Client: My target is ribose 5-phosphate isomerase B, a sugar-phosphate isomerase. The binder is an antibody Fv, with a heavy chain (HC) and a light chain (LC).

Target sequence: MIAVASDHGGFDLKQEVMAFLEEKGYEYKDFGCYDKKSVDYPDYARTVADKVLSKEAEFGILICGTGIGISIAANRIPGIRAALCSECFSAQATREHNNANILALGGRTVGPEVAKKIVETFLETPFSQDERHQRRIDGIEGKASGQQ

Starting Fv: VH: DVQLQESGPSLVKPSQTLSLTCSVTGDSVSNGAWSWIRKFPGNRLEYMGYVFYNGYAYYNPSLKSRISITRDTSKNQYYLDLNSVTTEDTATYYCANGALEYWGQGTLVTVSA VL: DIVLTQSPATLSVTPGNSVSLSCRASQSVSIALHWYQQKSHESPRLLIKYADELASGIPSRFRGRGRGTRFRLSINSVETEDFGMYFCQQDLFWPHTFGGGTKLEIK

Predicted complex (target, then binder):
Amino acid sequence: MIAVASDHGGFDLKQEVMAFLEEKGYEYKDFGCYDKKSVDYPDYARTVADKVLSKEAEFGILICGTGIGISIAANRIPGIRAALCSECFSAQATREHNNANILALGGRTVGPEVAKKIVETFLETPFSQDERHQRRIDGIEGKASGQQ
Amino acid sequence: DVQLQESGPSLVKPSQTLSLTCSVTGDSVSNGAWSWIRKFPGNRLEYMGYVFYNGYAYYNPSLKSRISITRDTSKNQYYLDLNSVTTEDTATYYCANGALEYWGQGTLVTVSA
Amino acid sequence: DIVLTQSPATLSVTPGNSVSLSCRASQSVSIALHWYQQKSHESPRLLIKYADELASGIPSRFRGRGRGTRFRLSINSVETEDFGMYFCQQDLFWPHTFGGGTKLEIK
Repeated sequence: MIAVASDHGGFDLKQEVMAFLEEKGYEYKDFGCYDKKSVDYPDYARTVADKVLSKEAEFGILICGTGIGISIAANRIPGIRAALCSECFSAQATREHNNANILALGGRTVGPEVAKKIVETFLETPFSQDERHQRRIDGIEGKASGQQ
Repeated sequence: DVQLQESGPSLVKPSQTLSLTCSVTGDSVSNGAWSWIRKFPGNRLEYMGYVFYNGYAYYNPSLKSRISITRDTSKNQYYLDLNSVTTEDTATYYCANGALEYWGQGTLVTVSA
Repeated sequence: DIVLTQSPATLSVTPGNSVSLSCRASQSVSIALHWYQQKSHESPRLLIKYADELASGIPSRFRGRGRGTRFRLSINSVETEDFGMYFCQQDLFWPHTFGGGTKLEIK
């Protein structure tokens, strides 16, 4: 299941992304927001992060105006690696190298067709399993990785 | 498939620490999230907190840092410690998975002199 | 904290009749509202997740609806095994909270 949320600034793009997920047969849930009334994006970042960390969701997709604020909020939560992507190369690289578990998008900075390609690339690209990249992820998480 | 079972004392004196164990079978405490919930007399439920697979935990602010939730992956168990208990901590304590789909049987803990 | 207000506090019904239980949130919880049944001396049982999804093994006479701040649980043709306490629970915002419950009892 893919956990999806946005603030009001990402609302329109979120609708396009959800239509794409449905077309491609991905299971997803929309955690809000449900209209364009102003809301606080950090609350939605936490909700999606909790679903990813609990393993209820495999990935999260978070959308705000630029994607920057919601990605910052999500990345304050230990175990989350949210990647703000504006093109497919970053989406592929963050999956292969960073094992990102949340995709962040800017609803005012990325058009719907580009966003759909970013989403598809992110969801379909596996982590490389490269020891070099895993070591760097362990450094980001601030832990010894001896519990493998 | 997943089963949870609480264990620990049924009587704790005021000012002591309440310590409970949840034993998990059918899943690993190294996956997902694991919760403690309590039900007071009068049917009021409180979500006490949960711990994620990476050991990071969230606690209900109402517990004022009296609470600690930890896990032991080698025993496939997770734990509740509630410090400085009063009679107001008398409740039935449940362990559950993070989505609250699987619950333990519950254990009544009475705090009394 | 998000306050969930359940009404009525007690609902008396003759088996075979239908009932509807209400849960109102102090602010929007989107679809992150879940329903539990608890009978005497039992653990809570998940009935409905995400406002309207029937949990595994739950009879189809249970139905949930709503989103945002207003939610309902309906039981069509109440059976004797349905009597007990019903709780709503939100997990959109921390701390996660429960409603005060509705007692469903025989009329």

Which site does it cover?

Consultant: A helical stretch from target D43 to S54, plus neighbouring residues including K29, F31, Y34, E56 and P78. Numbering runs sequentially along each chain, without an antibody scheme. All the structures and binding outcomes here are computed, not measured.

Client: What is S to N at position 30 of the LC likely to do to binding?

Consultant: Likely nothing. Both residues, in CDR-L1, hydrogen-bond to the backbone of target F31 and rest against Y34, so one small polar side chain seems to stand in for another. The starting design stays.

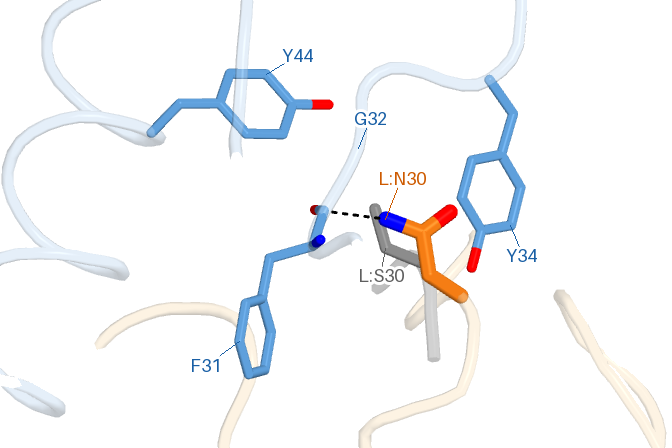
LC S to N at position 30 near target F31 and Y34, with the old side chain gray, the new one orange and target residues blue. These views use one predicted model apiece and draw its polar contacts as dashes; only those that persist from model to model count as bonds in the text.

Client: Does Y to S at position 53 of the HC reduce binding?

Consultant: Yes, the predicted drop is large. This CDR-H2 tyrosine lies against target L53 and K55, whereas serine only grazes L53. It is probably too short to cover their nonpolar carbons.

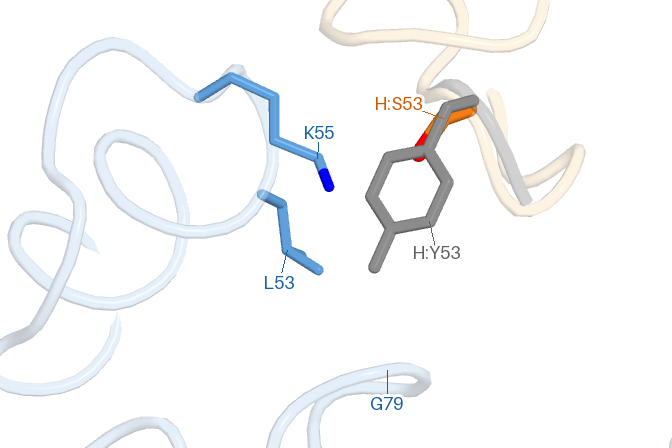
HC Y to S at position 53, with target L53 and K55.

Client: I'm tempted to drop F to L at position 52 of the HC from the panel. Would I miss a better binder?

Consultant: No, drop it; predicted binding falls sharply. The CDR-H2 phenylalanine sits against target D50, L53 and S54. With leucine the complex has no reliable placement, so I can only infer that the flat ring matters.

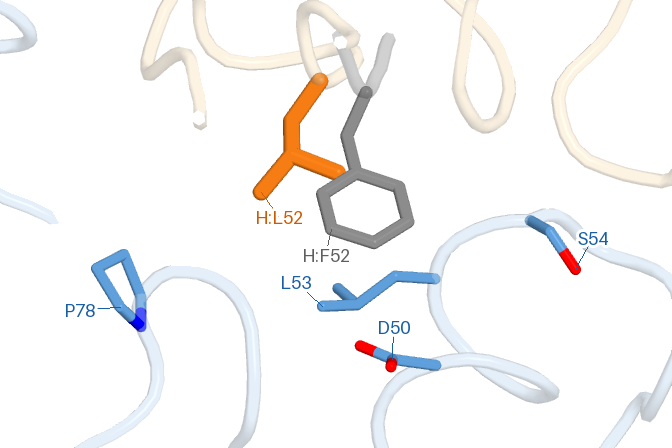
HC F to L at position 52, with target D50, L53 and S54.

Client: And F to V at position 52 of the HC?

Consultant: A large loss is predicted, again without a trustworthy structure. Valine is smaller still, and being hydrophobic is apparently not enough to replace that ring.

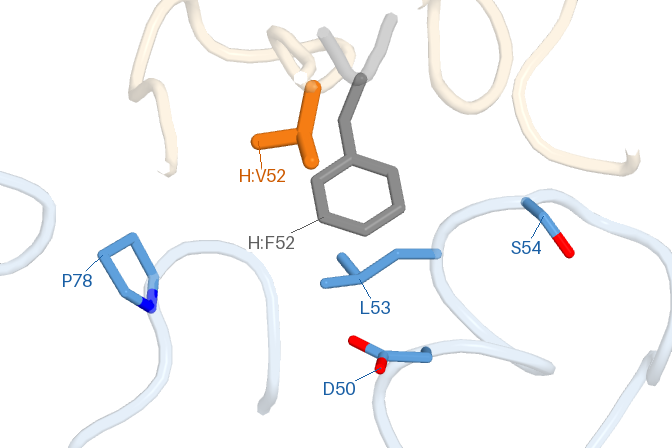
HC F to V at position 52, with target D50, L53 and S54.

Client: Does G to Y at position 32 of the HC weaken binding?

Consultant: Yes, greatly, in the prediction. This CDR-H1 glycine just brushes target L53, S54 and K55. The variant's placement is uncertain; tyrosine may be too bulky, or the loop may need glycine's flexibility.

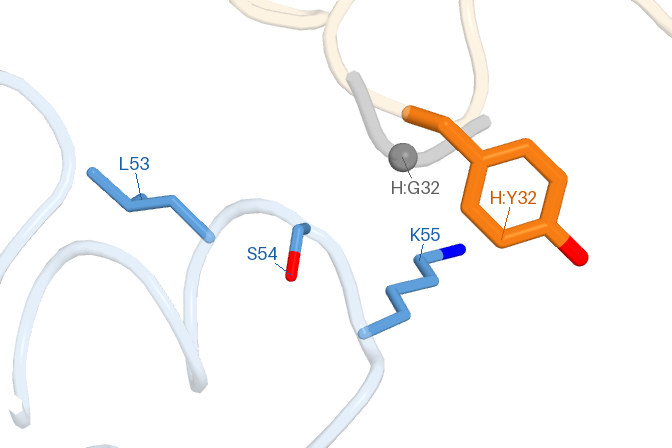
HC G to Y at position 32, with target L53, S54 and K55.

Client: Would skipping Y to F at position 58 of the HC cost me a better binder?

Consultant: No, predicted binding declines. The CDR-H2 ring still leans on target R46, but without its hydroxyl the hydrogen bond to R46 goes. LC Y50 also loses its bond to target K51, so either loss could contribute.

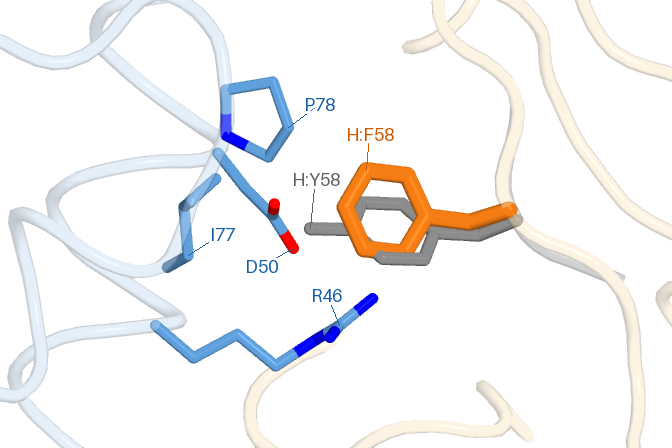
HC Y to F at position 58, with target R46 and D50.

Client: What should I expect from three LC changes together: S to G at position 30, I to P at position 31 and Y to K at position 50?

Consultant: Much weaker predicted binding. Glycine loses the bond to target F31, and proline, lacking an amide hydrogen, touches Y34 without the earlier backbone bond. In CDR-L2, tyrosine contacts target K29, F31, K51 and E56, hydrogen-bonding to the last two; lysine keeps only K29. A positive charge may suit those target lysines poorly, but I can't apportion the blame.

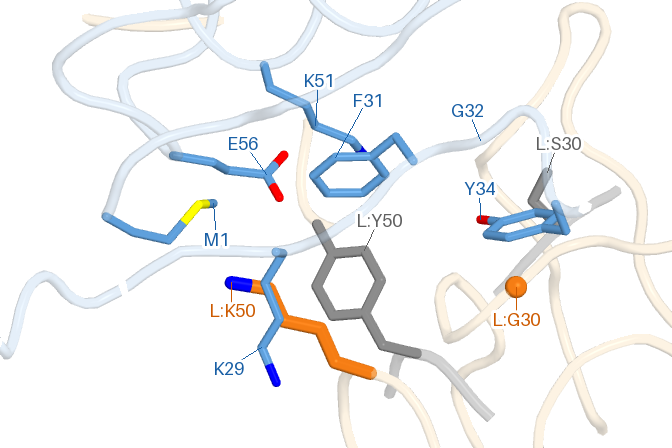
LC Y to K at position 50 and S to G at position 30, with target K29, F31, Y34, K51 and E56.

Client: Does L to A at position 92 of the LC reduce binding?

Consultant: Yes, it is predicted to. This CDR-L3 position keeps its backbone hydrogen bond to target T47, but alanine gives up leucine's packing against F31 and T47. That lost nonpolar contact plausibly explains the decline.

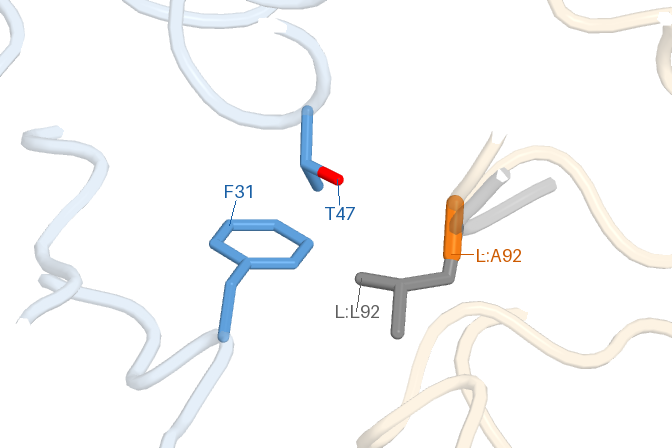
LC L to A at position 92, with target F31 and T47.

Client: I might omit a variant combining HC F to Y at position 52, HC Y to G at position 56 and LC F to L at position 93. Would I miss anything?

Consultant: No, it is predicted to bind far worse. The original rings meet the target's D50 to S54 stretch, P78 and D43, respectively. The variant yields no dependable structure, and the changes can't be judged separately here.

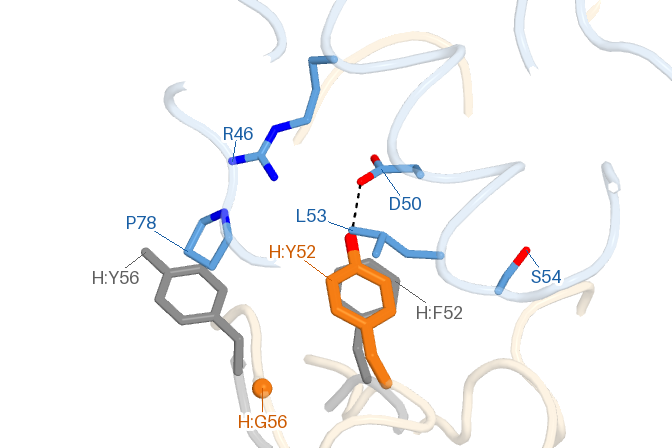
HC F to Y at position 52 and Y to G at position 56, with target D50, L53, S54 and P78.

Client: What are HC Y to F at position 53, HC A to H at position 99 and LC Y to L at position 50 likely to do together?

Consultant: They are expected to diminish binding greatly, and the placement is unresolved. HC 53 sheds its hydroxyl, HC 99 in CDR-H3 grows beside target E56, and LC 50 loses the group that bonds to K51 and E56. Any of these could be responsible.

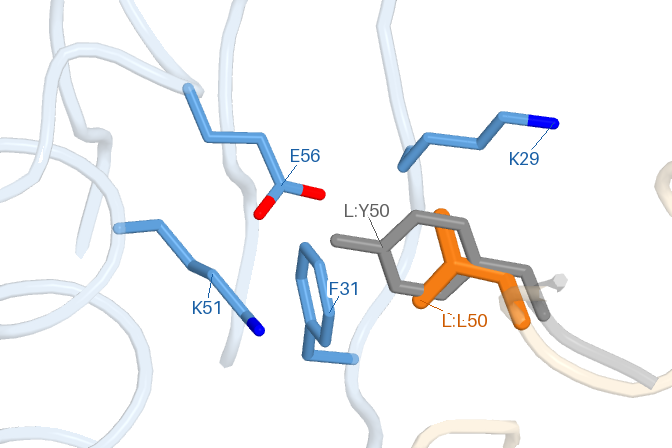
LC Y to L at position 50, with target K29, F31, K51 and E56.

Client: Does N to Q at position 54 of the HC reduce binding?

Consultant: Yes, the modelled binding is weaker. This CDR-H2 asparagine hydrogen-bonds to the backbone of target P78, while glutamine merely skims E141 and G142. HC F52 and Y53 also shift toward P78, losing some helix contacts. The longer amide seems to overshoot its partner.

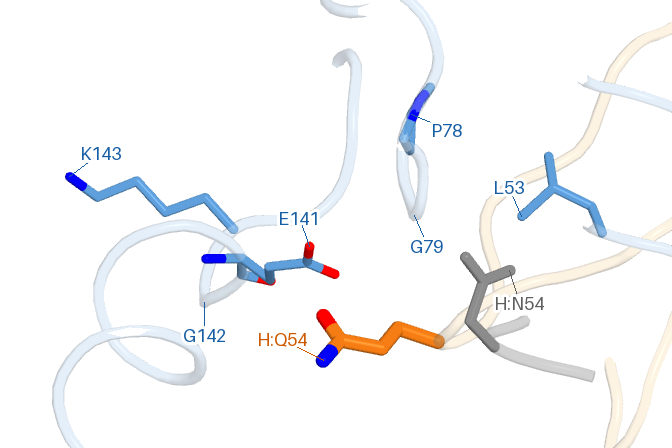
HC N to Q at position 54, with target P78, E141 and G142.

Client: Could I drop Y to G at position 56 of the HC, on its own, without missing a better binder?

Consultant: Yes, drop it; predicted binding falls steeply, with no convincing placement. Glycine leaves no side chain to cover target P78 and may loosen CDR-H2. This change alone is enough for a loss like that of the earlier combination containing it.

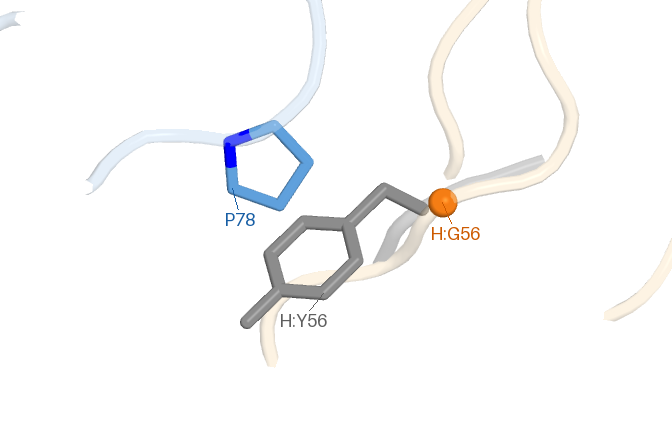
HC Y to G at position 56, with target P78.

Client: What is I to L at position 31 of the LC likely to do?

Consultant: It is expected to enhance binding. Both residues make the same backbone hydrogen bond to target Y34, and the contacts don't explain the gain. This becomes the best design so far, and the next variant builds on it.

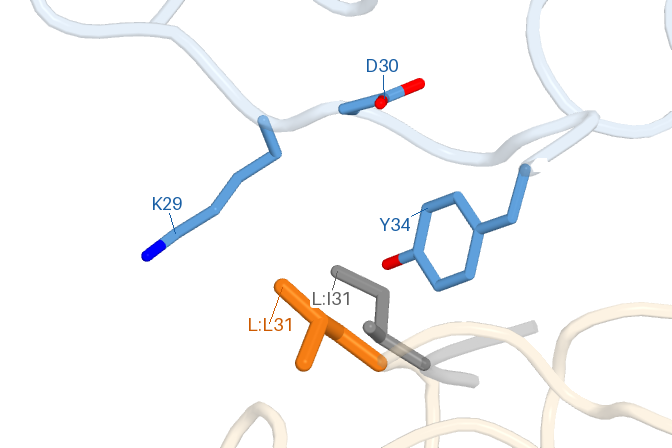
LC I to L at position 31, with target K29, D30 and Y34.

Client: Do HC S to D at position 30, LC L to Y at position 92 and LC F to L at position 93 together reduce binding?

Consultant: Yes, a decline is predicted. HC 30 has no lasting target contact either way. At LC 92, tyrosine keeps the backbone bond to target T47 but trades F31 for packing against Y44 and T47. At LC 93, leucine holds D43 but loses Y44, which phenylalanine reaches in the best design so far. Poorer CDR-L3 packing is plausible, though no change is isolated.

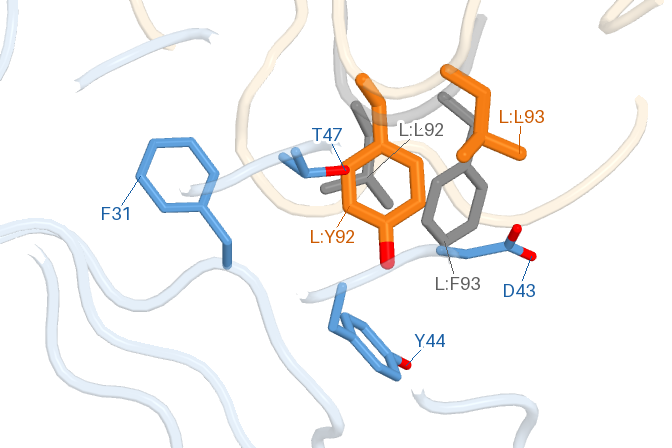
LC L to Y at position 92 and F to L at position 93, with target F31, D43, Y44 and T47.

Client: I'm tempted to drop Y to L at position 56 of the HC. Would I miss a better binder?

Consultant: Yes, keep it; it is predicted to bind better. Leucine lies against target P78 as tyrosine does. Given the glycine result, that proline seems to want a nonpolar partner, not necessarily aromatic, though the contacts don't show why leucine is preferred. This is now the best design so far, with LC L31 retained.

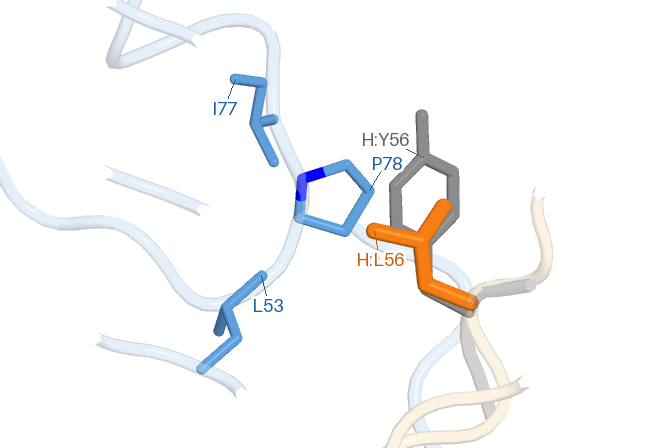
HC Y to L at position 56, with target I77 and P78.

Client: What is the likely effect of HC Y to R at position 50, LC S to G at position 30 and LC L to I at position 31 together?

Consultant: They are predicted to strengthen binding. In CDR-H2, tyrosine's hydrogen bonds to target R46 and D50 give way to arginine's salt bridges with D50 and E56. Meanwhile CDR-L1 loses its bonds to target F31 and Y34, keeping only light contact. The charge pairing may outweigh those losses, but arginine isn't tested alone. All three changes carry forward into the best design so far, returning LC 31 to isoleucine.

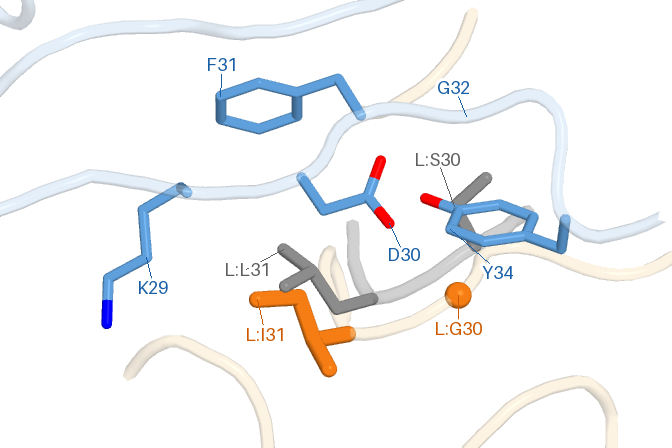
LC L to I at position 31 and S to G at position 30, with target K29, D30, F31 and Y34.

Client: Does A to T at position 99 of the HC reduce binding?

Consultant: No, predicted binding holds. Both residues rest against target E56. That glutamate gains a hydrogen bond from LC Y50 but loses its salt bridge with HC R50, perhaps an even trade. Alanine stays.

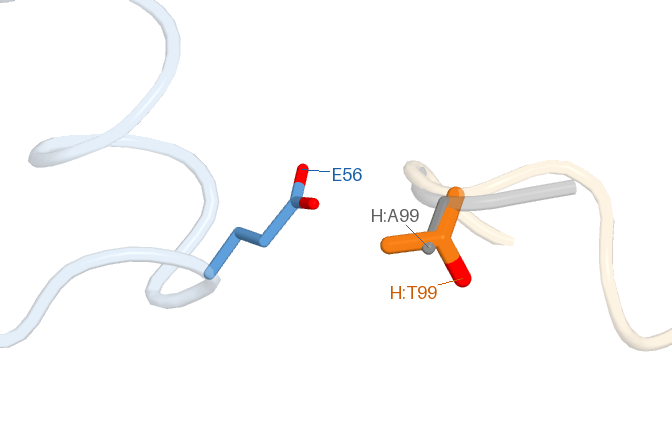
HC A to T at position 99, with target E56.

Client: Which design is best overall?

Consultant: The one with HC Y to R at position 50, HC Y to L at position 56 and LC S to G at position 30. Its interface is modelled confidently, and it is predicted to bind far better than the starting Fv.

Final Fv: VH: DVQLQESGPSLVKPSQTLSLTCSVTGDSVSNGAWSWIRKFPGNRLEYMGRVFYNGLAYYNPSLKSRISITRDTSKNQYYLDLNSVTTEDTATYYCANGALEYWGQGTLVTVSA VL: DIVLTQSPATLSVTPGNSVSLSCRASQSVGIALHWYQQKSHESPRLLIKYADELASGIPSRFRGRGRGTRFRLSINSVETEDFGMYFCQQDLFWPHTFGGGTKLEIK

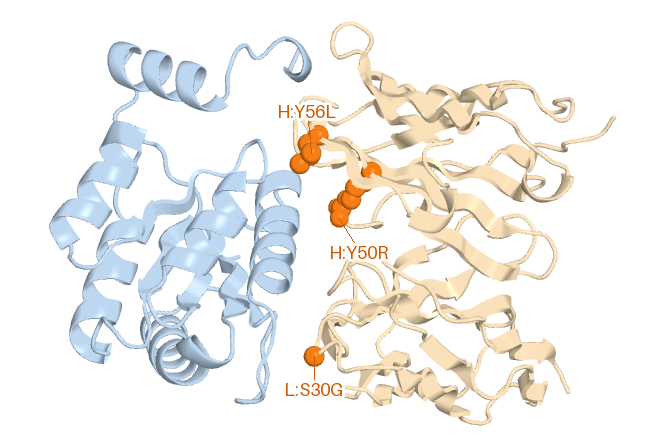
The final complex, with the target pale blue, the binder pale orange and side chains that differ from the start as orange spheres.

Client: So what does this target want from a binder?

Consultant: The predictions favor aromatic cover for target L53 and its neighbours, from HC F52 and Y53. Beside target P78, they favor a short amide at HC 54 to bond with the backbone and nonpolar leucine at HC 56. Arginine at HC 50 complements target D50 and E56, although its evidence comes from a combination.

In the LC, they favor keeping Y50 against target K29, F31 and K51, with acidic E53 and D91 pairing with those lysines, though neither acid is varied here. Hydrophobic LC L92 and F93 cover target F31, D43 and Y44. LC 30 and HC 99 tolerate some small alternatives.

The predictions argue against shrinking HC 52, HC 53 or LC 92, lengthening HC 54, putting glycine at HC 56, adding bulk at HC 32, or removing the hydroxyl of HC Y58.